# Side-chain choices in a minibinder for a dodecin domain

A lone tryptophan sits on a helix of the target, a bacterial dodecin domain-containing protein, beside a strand that mixes valines and isoleucines with acidic residues and glutamines. This review follows variants of an 80-residue minibinder modelled against that surface. Nothing was measured in the laboratory; all structures and binding effects are computational predictions.

Target sequence: MPESVYKIVEVVGSSPDSWEKAAATAVKRASSSLRDLRIAQVVEQDIQIEAGEIRAYRTKLKLSFKMEE

Starting binder sequence: EYTIRLSVEQNDDGSATTKLFRKDDDEEEEVLQWSETIPKEELPEDADGYVYLFKAEVDDEGVVIRLIDHKGDEKVFRFN

Folding the sequences together gives this model.
């Protein structure tokens, strides 16, 4: 019998500096709201361009955490 | 204004599909720019299907997107 259940959610982080900071922002925010975060899988990256300049980096993550209730 | 998006999907057979899209802000739909499916046997171990490092540069000719695989080989796309 399985003894635990995991929940998957998707979140997007954003940063003017890098995809890595965008991901870190998303993980930090999710960790404060979700319990027992186990895995963050990068599933998408995008970059917003305006007038030939990079405006933002965004990283979408699949987060996996253990359901206790 | 526009957005360049890279996505990675793990398929049921263990292969992974990487896609590159362009979305202009004044349009409703993204336009597929490039797609590649890599069979399970060719995927790096422990990568979860994420084969390419996605890098962006801006130069005097526009935006350059580089997808760099685990062997160091590059695919280069240019947008303006």
């Amino acid at each position: 019998m399985p003894e635990s259940v995991y929940k998957i959610v998707e979140v997007v982080g954003s940063s003017p500096d890098s995809w890595e900071k965008a991901a870190a922002t998303a993980v930090k925010r999710a960790s404060s709201s979700l319990r027992d975060l186990r895995i963050a899988q990068v599933v998408e990256q995008d970059i917003q361009i305006e007038a030939g300049e990079i405006r933002a980096y965004r990283t979408k993550l699949k987060l996996s955490f253990k359901m206790e209730e | 204004e526009y957005t360049i998006r890279l996505s990675v999907e793990q398929n049921d057979d263990g292969s992974a599909t990487t896609k590159l899209f362009r979305k202009d802000d004044d349009e409703e739909e993204e336009v597929l720019q490039w797609s590649e499916t890599i069979p399970k046997e060719e995927l790096p171990e422990d990568a979860d299907g994420y084969v390419y490092l996605f890098k962006a540069e801006v130069d005097d000719e526009g935006v350059v997107i580089r997808l760099i695989d685990h062997k160091g080989d590059e695919k280069v796309f240019r947008f303006n």

In the starting model, the binder's first strand paired with the target strand: binder Tyr2, Ile4, Leu6 and Val8 made backbone hydrogen bonds with target Ile49, Ile47, Gln45 and Val43, respectively. Binder Arg5 formed a salt bridge with target Glu44. From the binder's fourth and fifth strands, Phe54, Val58 and Val63 rested against target Trp19, Ile54 and Ile49, respectively.

## Leu6 to Ile

Changing Leu6 to Ile in the first strand left predicted binding about the same. The isoleucine kept the backbone hydrogen bond to target Gln45 and added contact with target Trp19. Among other shifts, binder Glu1 and Tyr50 gained hydrogen bonds to the target backbone, while binder Val8 lost its pairing with target Val43. Gains and losses may have cancelled, and the edit was not kept.

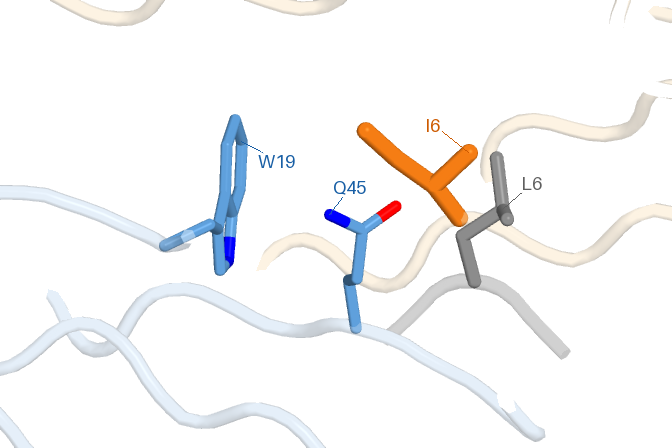
Leu6 to Ile is shown with the old side chain in gray, the new one in orange, and target Trp19 and Gln45 in blue. In every panel, a dashed line is a polar contact in that particular model; the text counts only contacts that most of the models share.

## Tyr2 to Lys, Arg5 to Tyr, Leu6 to Tyr and Asp48 to Glu

Together, Tyr2 to Lys, Arg5 to Tyr, Leu6 to Tyr and Asp48 to Glu made predicted binding much weaker than at the start. The binder could not be placed reliably. Removing the ring that lay against target Ile49 and the positive charge that met target Glu44 could both have hurt, but no edit can be blamed individually.

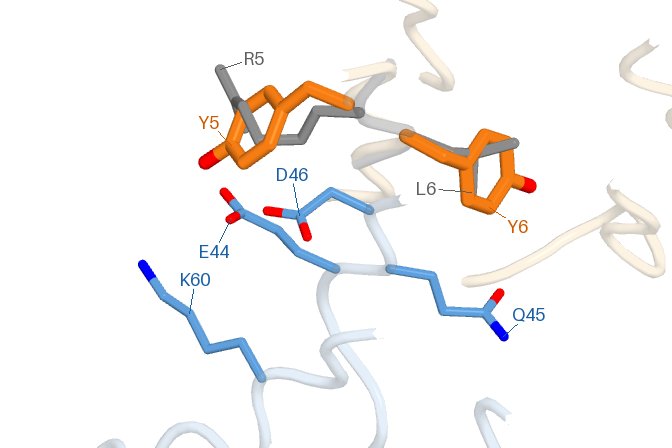
Arg5 to Tyr and Leu6 to Tyr are laid onto the earlier design's pose, near target Glu44, Gln45, Asp46 and Lys60.

## Tyr50 to Thr

Predicted binding hardly moved with Tyr50 to Thr, in a binder loop. The tyrosine had leaned on target Val42 and hydrogen-bonded to target Gln45, whereas threonine only grazed the valine. Those contacts apparently contributed little here, and the starting design stayed in place.

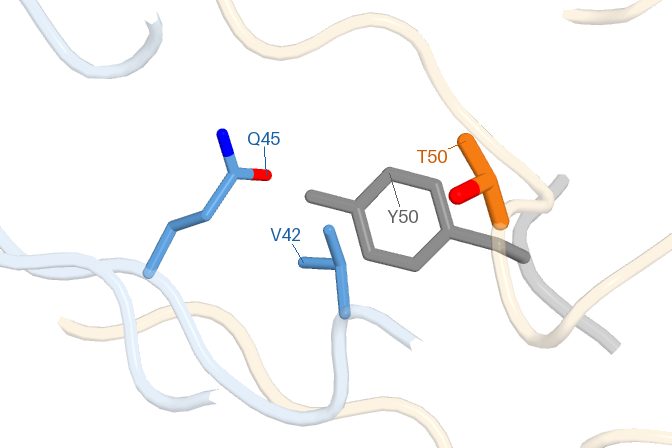
Tyr50 to Thr appears beside target Val42 and Gln45.

## Ile4 to Trp, Leu6 to Lys, Val8 to Met and Asp48 to Leu

The design combining Ile4 to Trp, Leu6 to Lys, Val8 to Met and Asp48 to Leu had far weaker predicted binding. Its modelled position was too uncertain for new contacts to be read. A bulky ring where binder Ile4 had met target Ile47, or a charge at binder position 6, might have disturbed the strand pairing, though neither was tested alone.

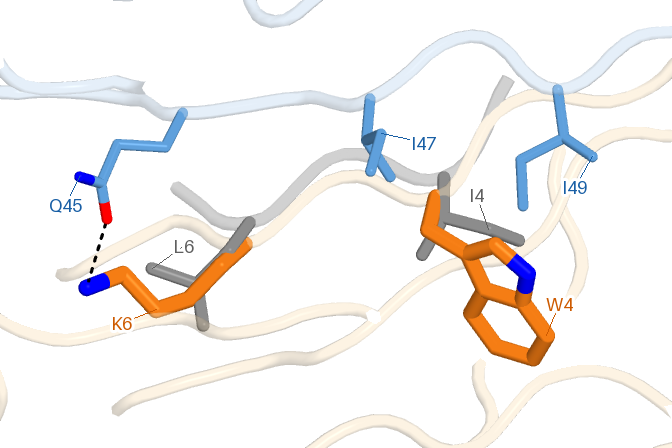
Ile4 to Trp and Leu6 to Lys are drawn with target Gln45, Ile47 and Ile49.

## Thr3 to Trp, Gln10 to Ser, Lys55 to Phe and Ala56 to Glu

With Thr3 to Trp, Gln10 to Ser, Lys55 to Phe and Ala56 to Glu, predicted binding was much weaker. Binder Thr3 had rested on target Asp46, while the other edited residues, in the first and fourth strands, had only brushed the target. No dependable arrangement emerged, and the old contacts do not identify the cause.

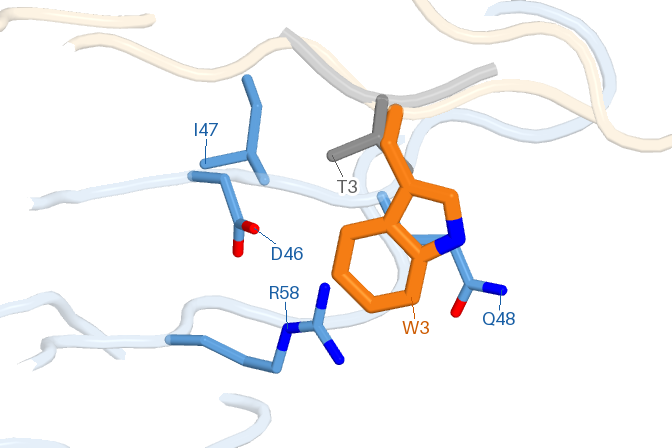
Thr3 to Trp is shown with target Asp46, Ile47, Gln48 and Arg58.

## Val58 to Tyr

Val58 to Tyr, in the fourth strand, gave weaker predicted binding. The valine had made a nonpolar contact with target Ile54, and the tyrosine variant had no trustworthy placement. A compact aliphatic group probably suits that spot better than a long ring with a polar tip.

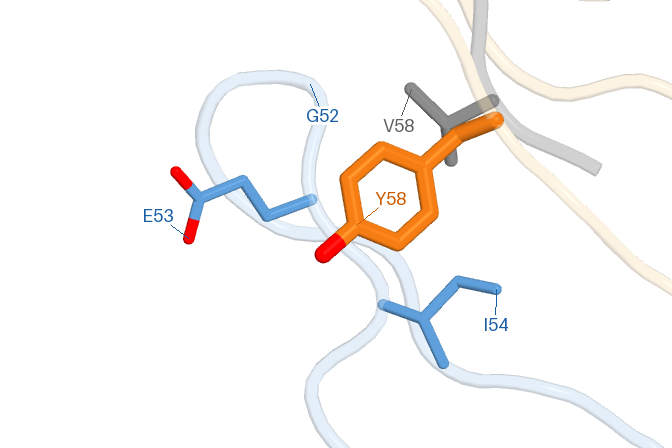
Val58 to Tyr appears with target Gly52, Glu53 and Ile54.

## Ile65 to Trp

Editing Ile65 to Trp in the fifth strand left predicted binding far weaker. The isoleucine had only skimmed target Ile47, and with tryptophan the binding geometry became uncertain. Light contact need not mean spare room: the large ring may have crowded the interface or the binder's own fold.

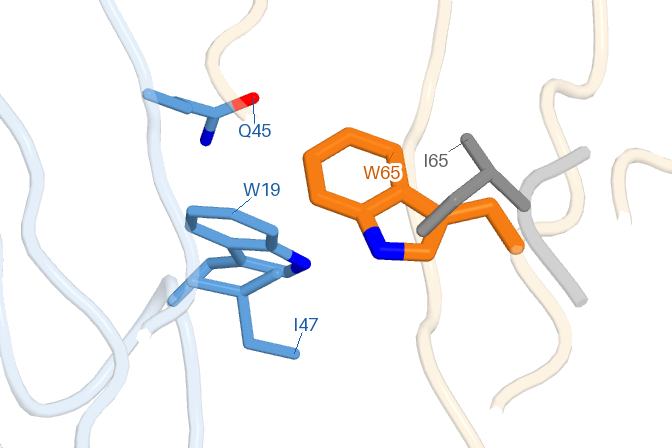
Ile65 to Trp is drawn near target Trp19, Gln45 and Ile47.

## Ala56 to Phe

For Ala56 to Phe, in the fourth strand, predicted binding was much weaker. Alanine had sat just within reach of target Trp19, Ile47 and Ile54. Phenylalanine matches their hydrophobic character, yet no reliable complex resulted, which suggests that it was too large. The starting sequence remained the best design so far.

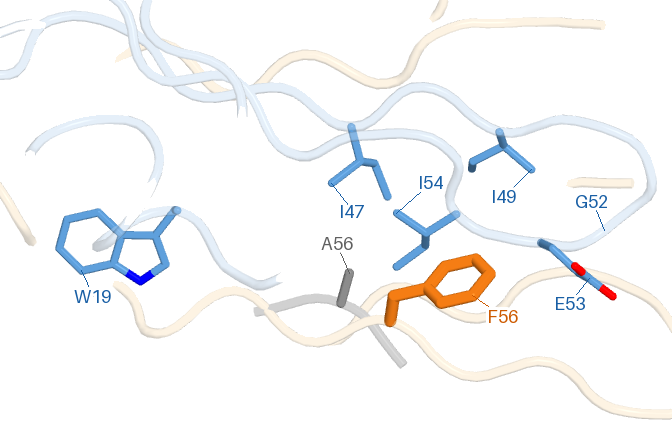
Ala56 to Phe is shown among target residues including Trp19, Ile47, Ile49 and Ile54.

## Phe54 to Ala

Phe54 to Ala, in the fourth strand, made predicted binding much stronger. The phenylalanine had lain against target Trp19 and Gln45, and alanine retained only the tryptophan contact. Its neighbours, however, engaged: binder Lys55 formed a salt bridge with target Glu20, and binder Ala56 settled against target Ile47 and made a backbone hydrogen bond to target Tyr57.

The ring had probably held this strand away from the target. Binder Asp48 and Tyr50 gave up some loop contacts, but the exchange appeared worthwhile. This became the best design so far, and Ala54 was carried forward.

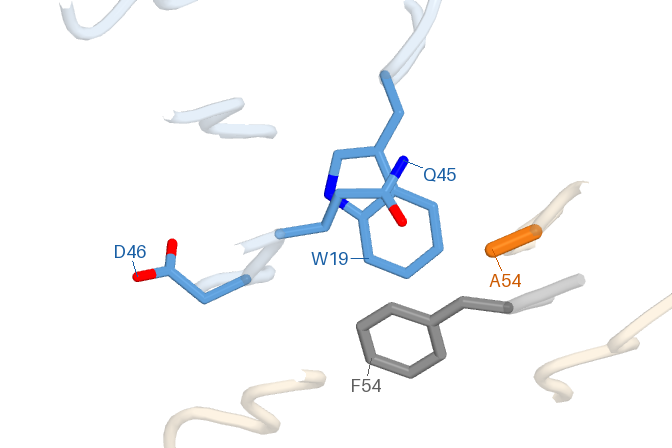
Phe54 to Ala appears beside target Trp19, Gln45 and Asp46.

## Ala56 to Glu

On that background, Ala56 to Glu led to far weaker predicted binding. Alanine had nestled against target Trp19 and Ile47; glutamate instead contacted target Ile54 and Tyr57, hydrogen-bonding to the latter. Binder Ile65 also lost contact with target Ile47. The hydrogen bond probably could not repay the cost of putting a carboxylate in nonpolar surroundings.

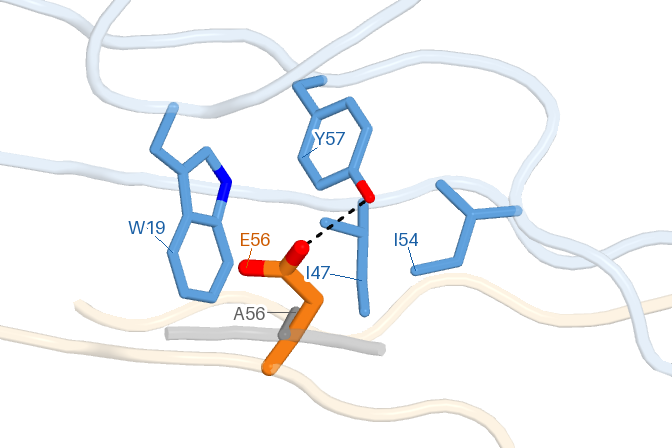
Ala56 to Glu is drawn with target Trp19, Ile47, Ile54 and Tyr57.

## Leu6 to His

After Leu6 to His, predicted binding was essentially unchanged. Histidine preserved the backbone pairing with target Gln45 and added a hydrogen bond to that residue. A new polar bond often just replaces one made with water, which may explain the lack of benefit. Leucine was retained.

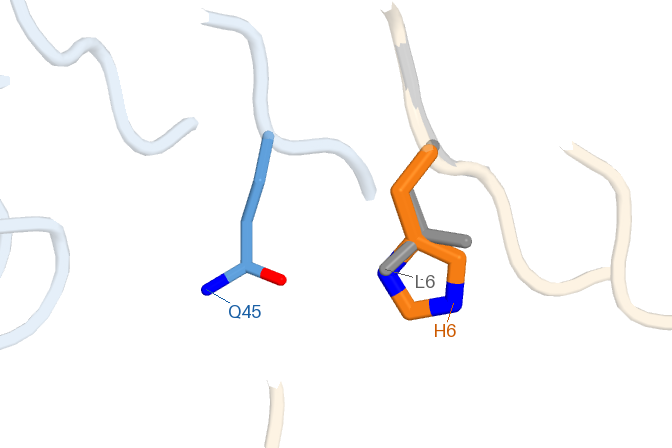
Leu6 to His is shown next to target Gln45.

## Val8 to Tyr

Changing Val8 to Tyr in the first strand produced stronger predicted binding. Valine had offered a backbone hydrogen bond to target Val43. Tyrosine kept it, spread across target Val42, Val43 and Gln45, and hydrogen-bonded to the glutamine. A ring tipped with a hydroxyl seems suited to this partly nonpolar, partly polar patch. Binder Tyr50 also regained contact with target Val42, and Tyr8 joined Ala54 in the best design so far.

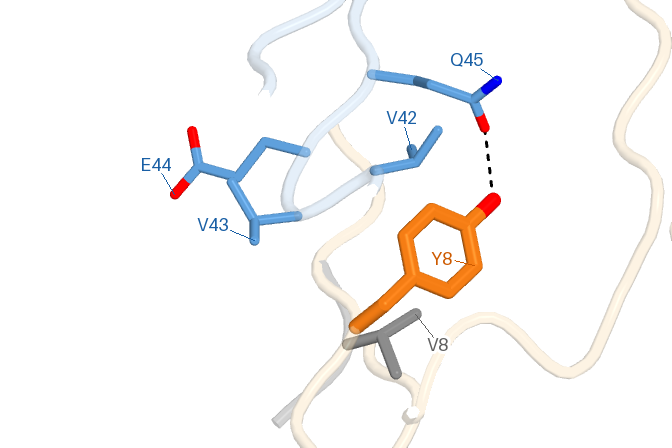
Val8 to Tyr appears with target Val42, Val43, Glu44 and Gln45.

## Tyr2 to Ser, Thr3 to Asn, Ile4 to Lys and Leu6 to Met

The first-strand edits Tyr2 to Ser, Thr3 to Asn, Ile4 to Lys and Leu6 to Met jointly made predicted binding much weaker. The original side chains had covered target Ile49, Asp46, Ile47 and Trp19, respectively, and the variant could not be positioned with confidence. Polar groups facing the target isoleucines are a plausible cause, although the edits were not separated.

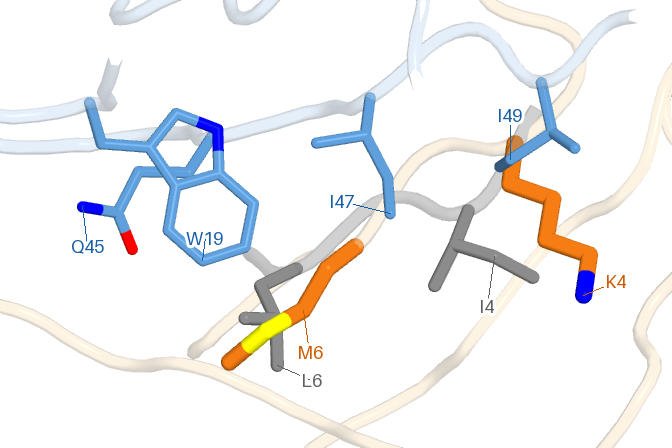
Leu6 to Met and Ile4 to Lys are overlaid on the earlier design's pose, with target Trp19, Gln45, Ile47 and Ile49.

## Glu1 to Arg

Glu1 to Arg, at the binder's amino terminus, made no appreciable difference to predicted binding. A backbone hydrogen bond with target Ile49 gave way to a salt bridge with target Glu50, and binder Ala56 lost its bond to target Tyr57. A charge pair at a chain end may have been worth no more than the bonds lost. The edit was not adopted.

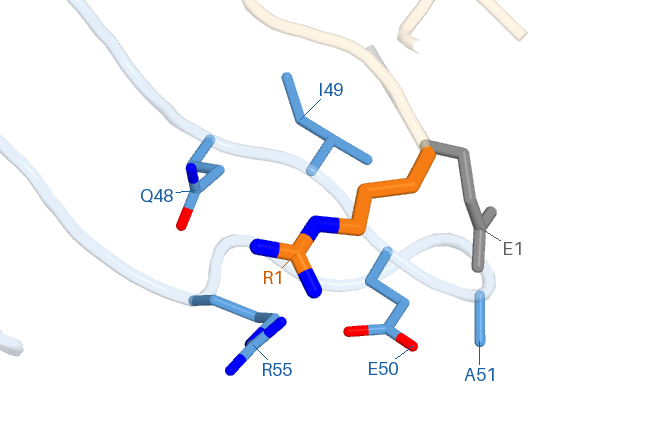
Glu1 to Arg is drawn near target Gln48, Ile49, Glu50, Ala51 and Arg55.

## Ala56 to Val

With Ala56 to Val, predicted binding stayed about level. Valine kept contact with target Trp19 and Ile47 and reached target Ile54, but the backbone bond to target Tyr57 disappeared, as did binder Ile65's contact with target Ile47. The position seemed to tolerate a modest nonpolar enlargement without rewarding it, and alanine stayed.

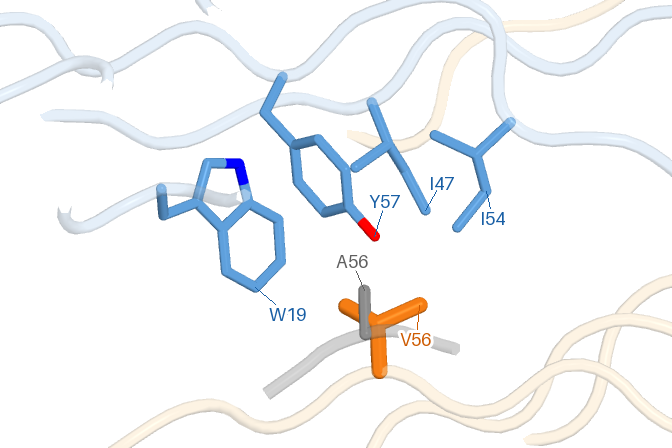
Ala56 to Val is shown among target Trp19, Ile47, Ile54 and Tyr57.

## Val63 to Asn

Val63 to Asn, in the fifth strand, resulted in far weaker predicted binding. Valine had pressed against target Ile49, and the variant's placement was unreliable. The two side chains are similar in size, so the likelier problem was an amide facing a hydrocarbon surface that offered it no hydrogen bonds.

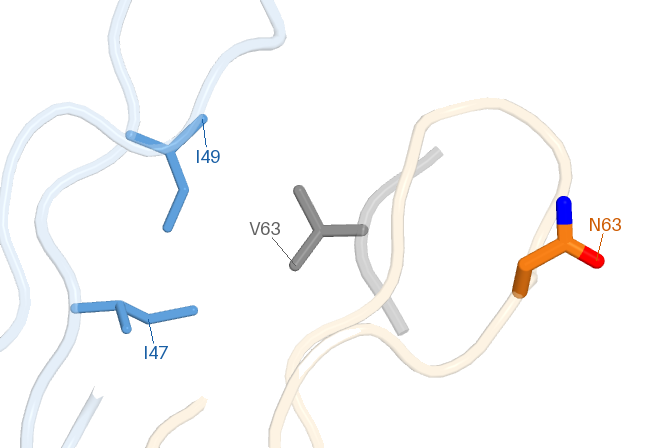
Val63 to Asn is laid onto the earlier design's pose beside target Ile47 and Ile49.

## Tyr2 to Val, Arg5 to Lys, Tyr8 to Ile and Val63 to Phe

Combining Tyr2 to Val, Arg5 to Lys, Tyr8 to Ile and Val63 to Phe made predicted binding much weaker. Binder positions 2 and 8 kept their backbone pairing but lost their side-chain contacts, while binder Lys5 preserved the salt bridge with target Glu44. Binder Phe63 reached target Ile47, Ile49 and Ile54, yet binder Ala56 lost its hold on target Ile47 and Tyr57. The missing tyrosines, crowding by the new ring, or both may have been responsible.

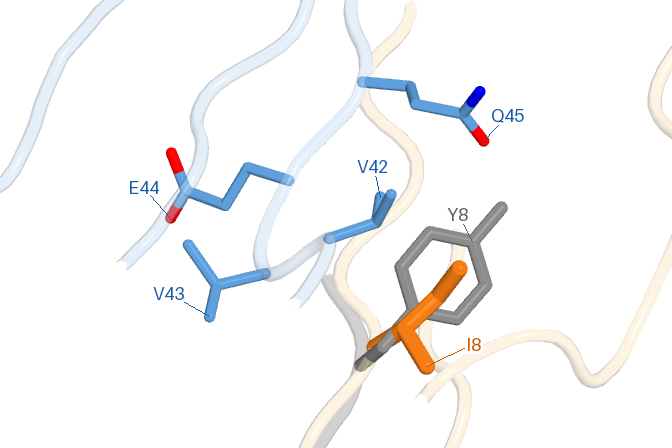
Tyr8 to Ile appears with target Val42, Val43, Glu44 and Gln45.

## Leu6 to Thr, Ser7 to Asn, Tyr8 to Asn and Lys55 to Asn

A design carrying Leu6 to Thr, Ser7 to Asn, Tyr8 to Asn and Lys55 to Asn showed far weaker predicted binding. Binder Thr6 and Asn7 added hydrogen bonds to target Gln45 and Glu44, respectively. Gone were the leucine's contact with target Trp19, the tyrosine's broad coverage and the salt bridge to target Glu20. Small polar groups appeared, collectively, a poor substitute, and the best design so far was unchanged.

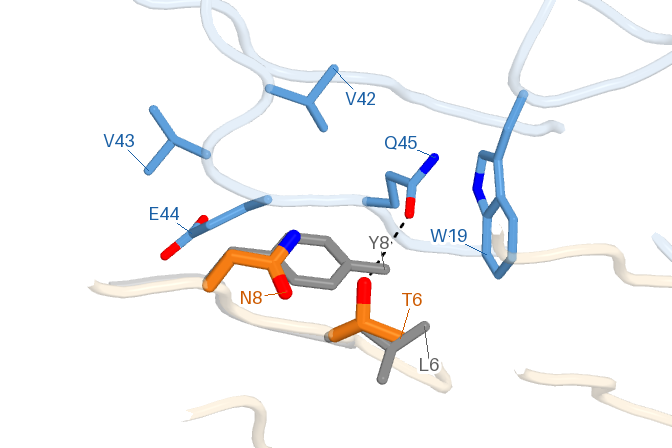
Tyr8 to Asn and Leu6 to Thr are drawn with target Trp19 and Val42 through Gln45.

## Glu1 to Ser, Ser7 to Lys, Asp48 to Ser and Asp73 to Asn

Together, Glu1 to Ser, Ser7 to Lys, Asp48 to Ser and Asp73 to Asn gave stronger predicted binding, and all were kept. Binder position 1 exchanged its backbone bond with target Ile49 for contact with target Glu50. Binder Lys7 lay against target Glu44, which serine had only grazed. Binder Ser48 preserved the contacts with target Gln41, and position 73, in the sixth strand, still had no consistent contact.

Elsewhere, binder Arg5 lost its packing against target Glu44 but gained a salt bridge with target Asp46, and binder Tyr50 regained its hydrogen bond to target Gln45. Every edit made the binder less negative, which plausibly suited this acidic site, but none can be credited alone.

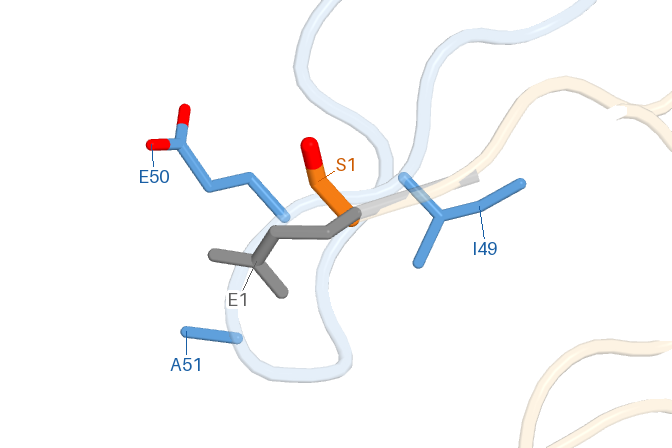
Glu1 to Ser is shown near target Ile49, Glu50 and Ala51.

## The combined edits

The best design overall carried Glu1 to Ser, Ser7 to Lys, Val8 to Tyr, Asp48 to Ser, Phe54 to Ala and Asp73 to Asn. Its predicted binding was much stronger than that of the starting design, and its interface was modelled with confidence.

Final binder sequence: SYTIRLKYEQNDDGSATTKLFRKDDDEEEEVLQWSETIPKEELPEDASGYVYLAKAEVDDEGVVIRLIDHKGNEKVFRFN

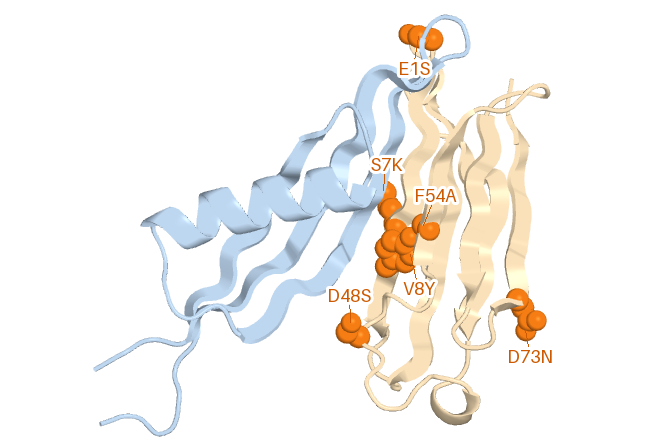
The whole final complex is shown with the target in pale blue, the binder in pale orange and the side chains that differ from the start as orange spheres.

## What this target wants from a binder

The predictions favor a binder strand that pairs with target Val43 through Ile49, using the backbone of binder positions 2, 4, 6 and 8. In the favored arrangement, binder Tyr2 and Ile4 covered the target isoleucines, and Tyr8 supplied both broad contact and a hydrogen bond to target Gln45. Binder position 6 accepted leucine, isoleucine or histidine, while single edits at loop positions 1 and 50 mattered little.

Around target Trp19 and the nearby isoleucines, the predictions favor compact nonpolar side chains: alanine at binder position 54, alanine or valine at 56, valine at 58 and 63, and isoleucine at 65. They also lean toward a less negative binder, with Arg5 facing target Glu44 and Asp46 and Lys55 facing target Glu20, although that evidence comes from contacts and grouped edits.

The choices to avoid, by these predictions, are aromatic bulk at binder positions 54, 56, 58 and 65, a carboxylate at 56, an amide at 63, and wholesale replacement of the first strand's nonpolar side chains with polar ones.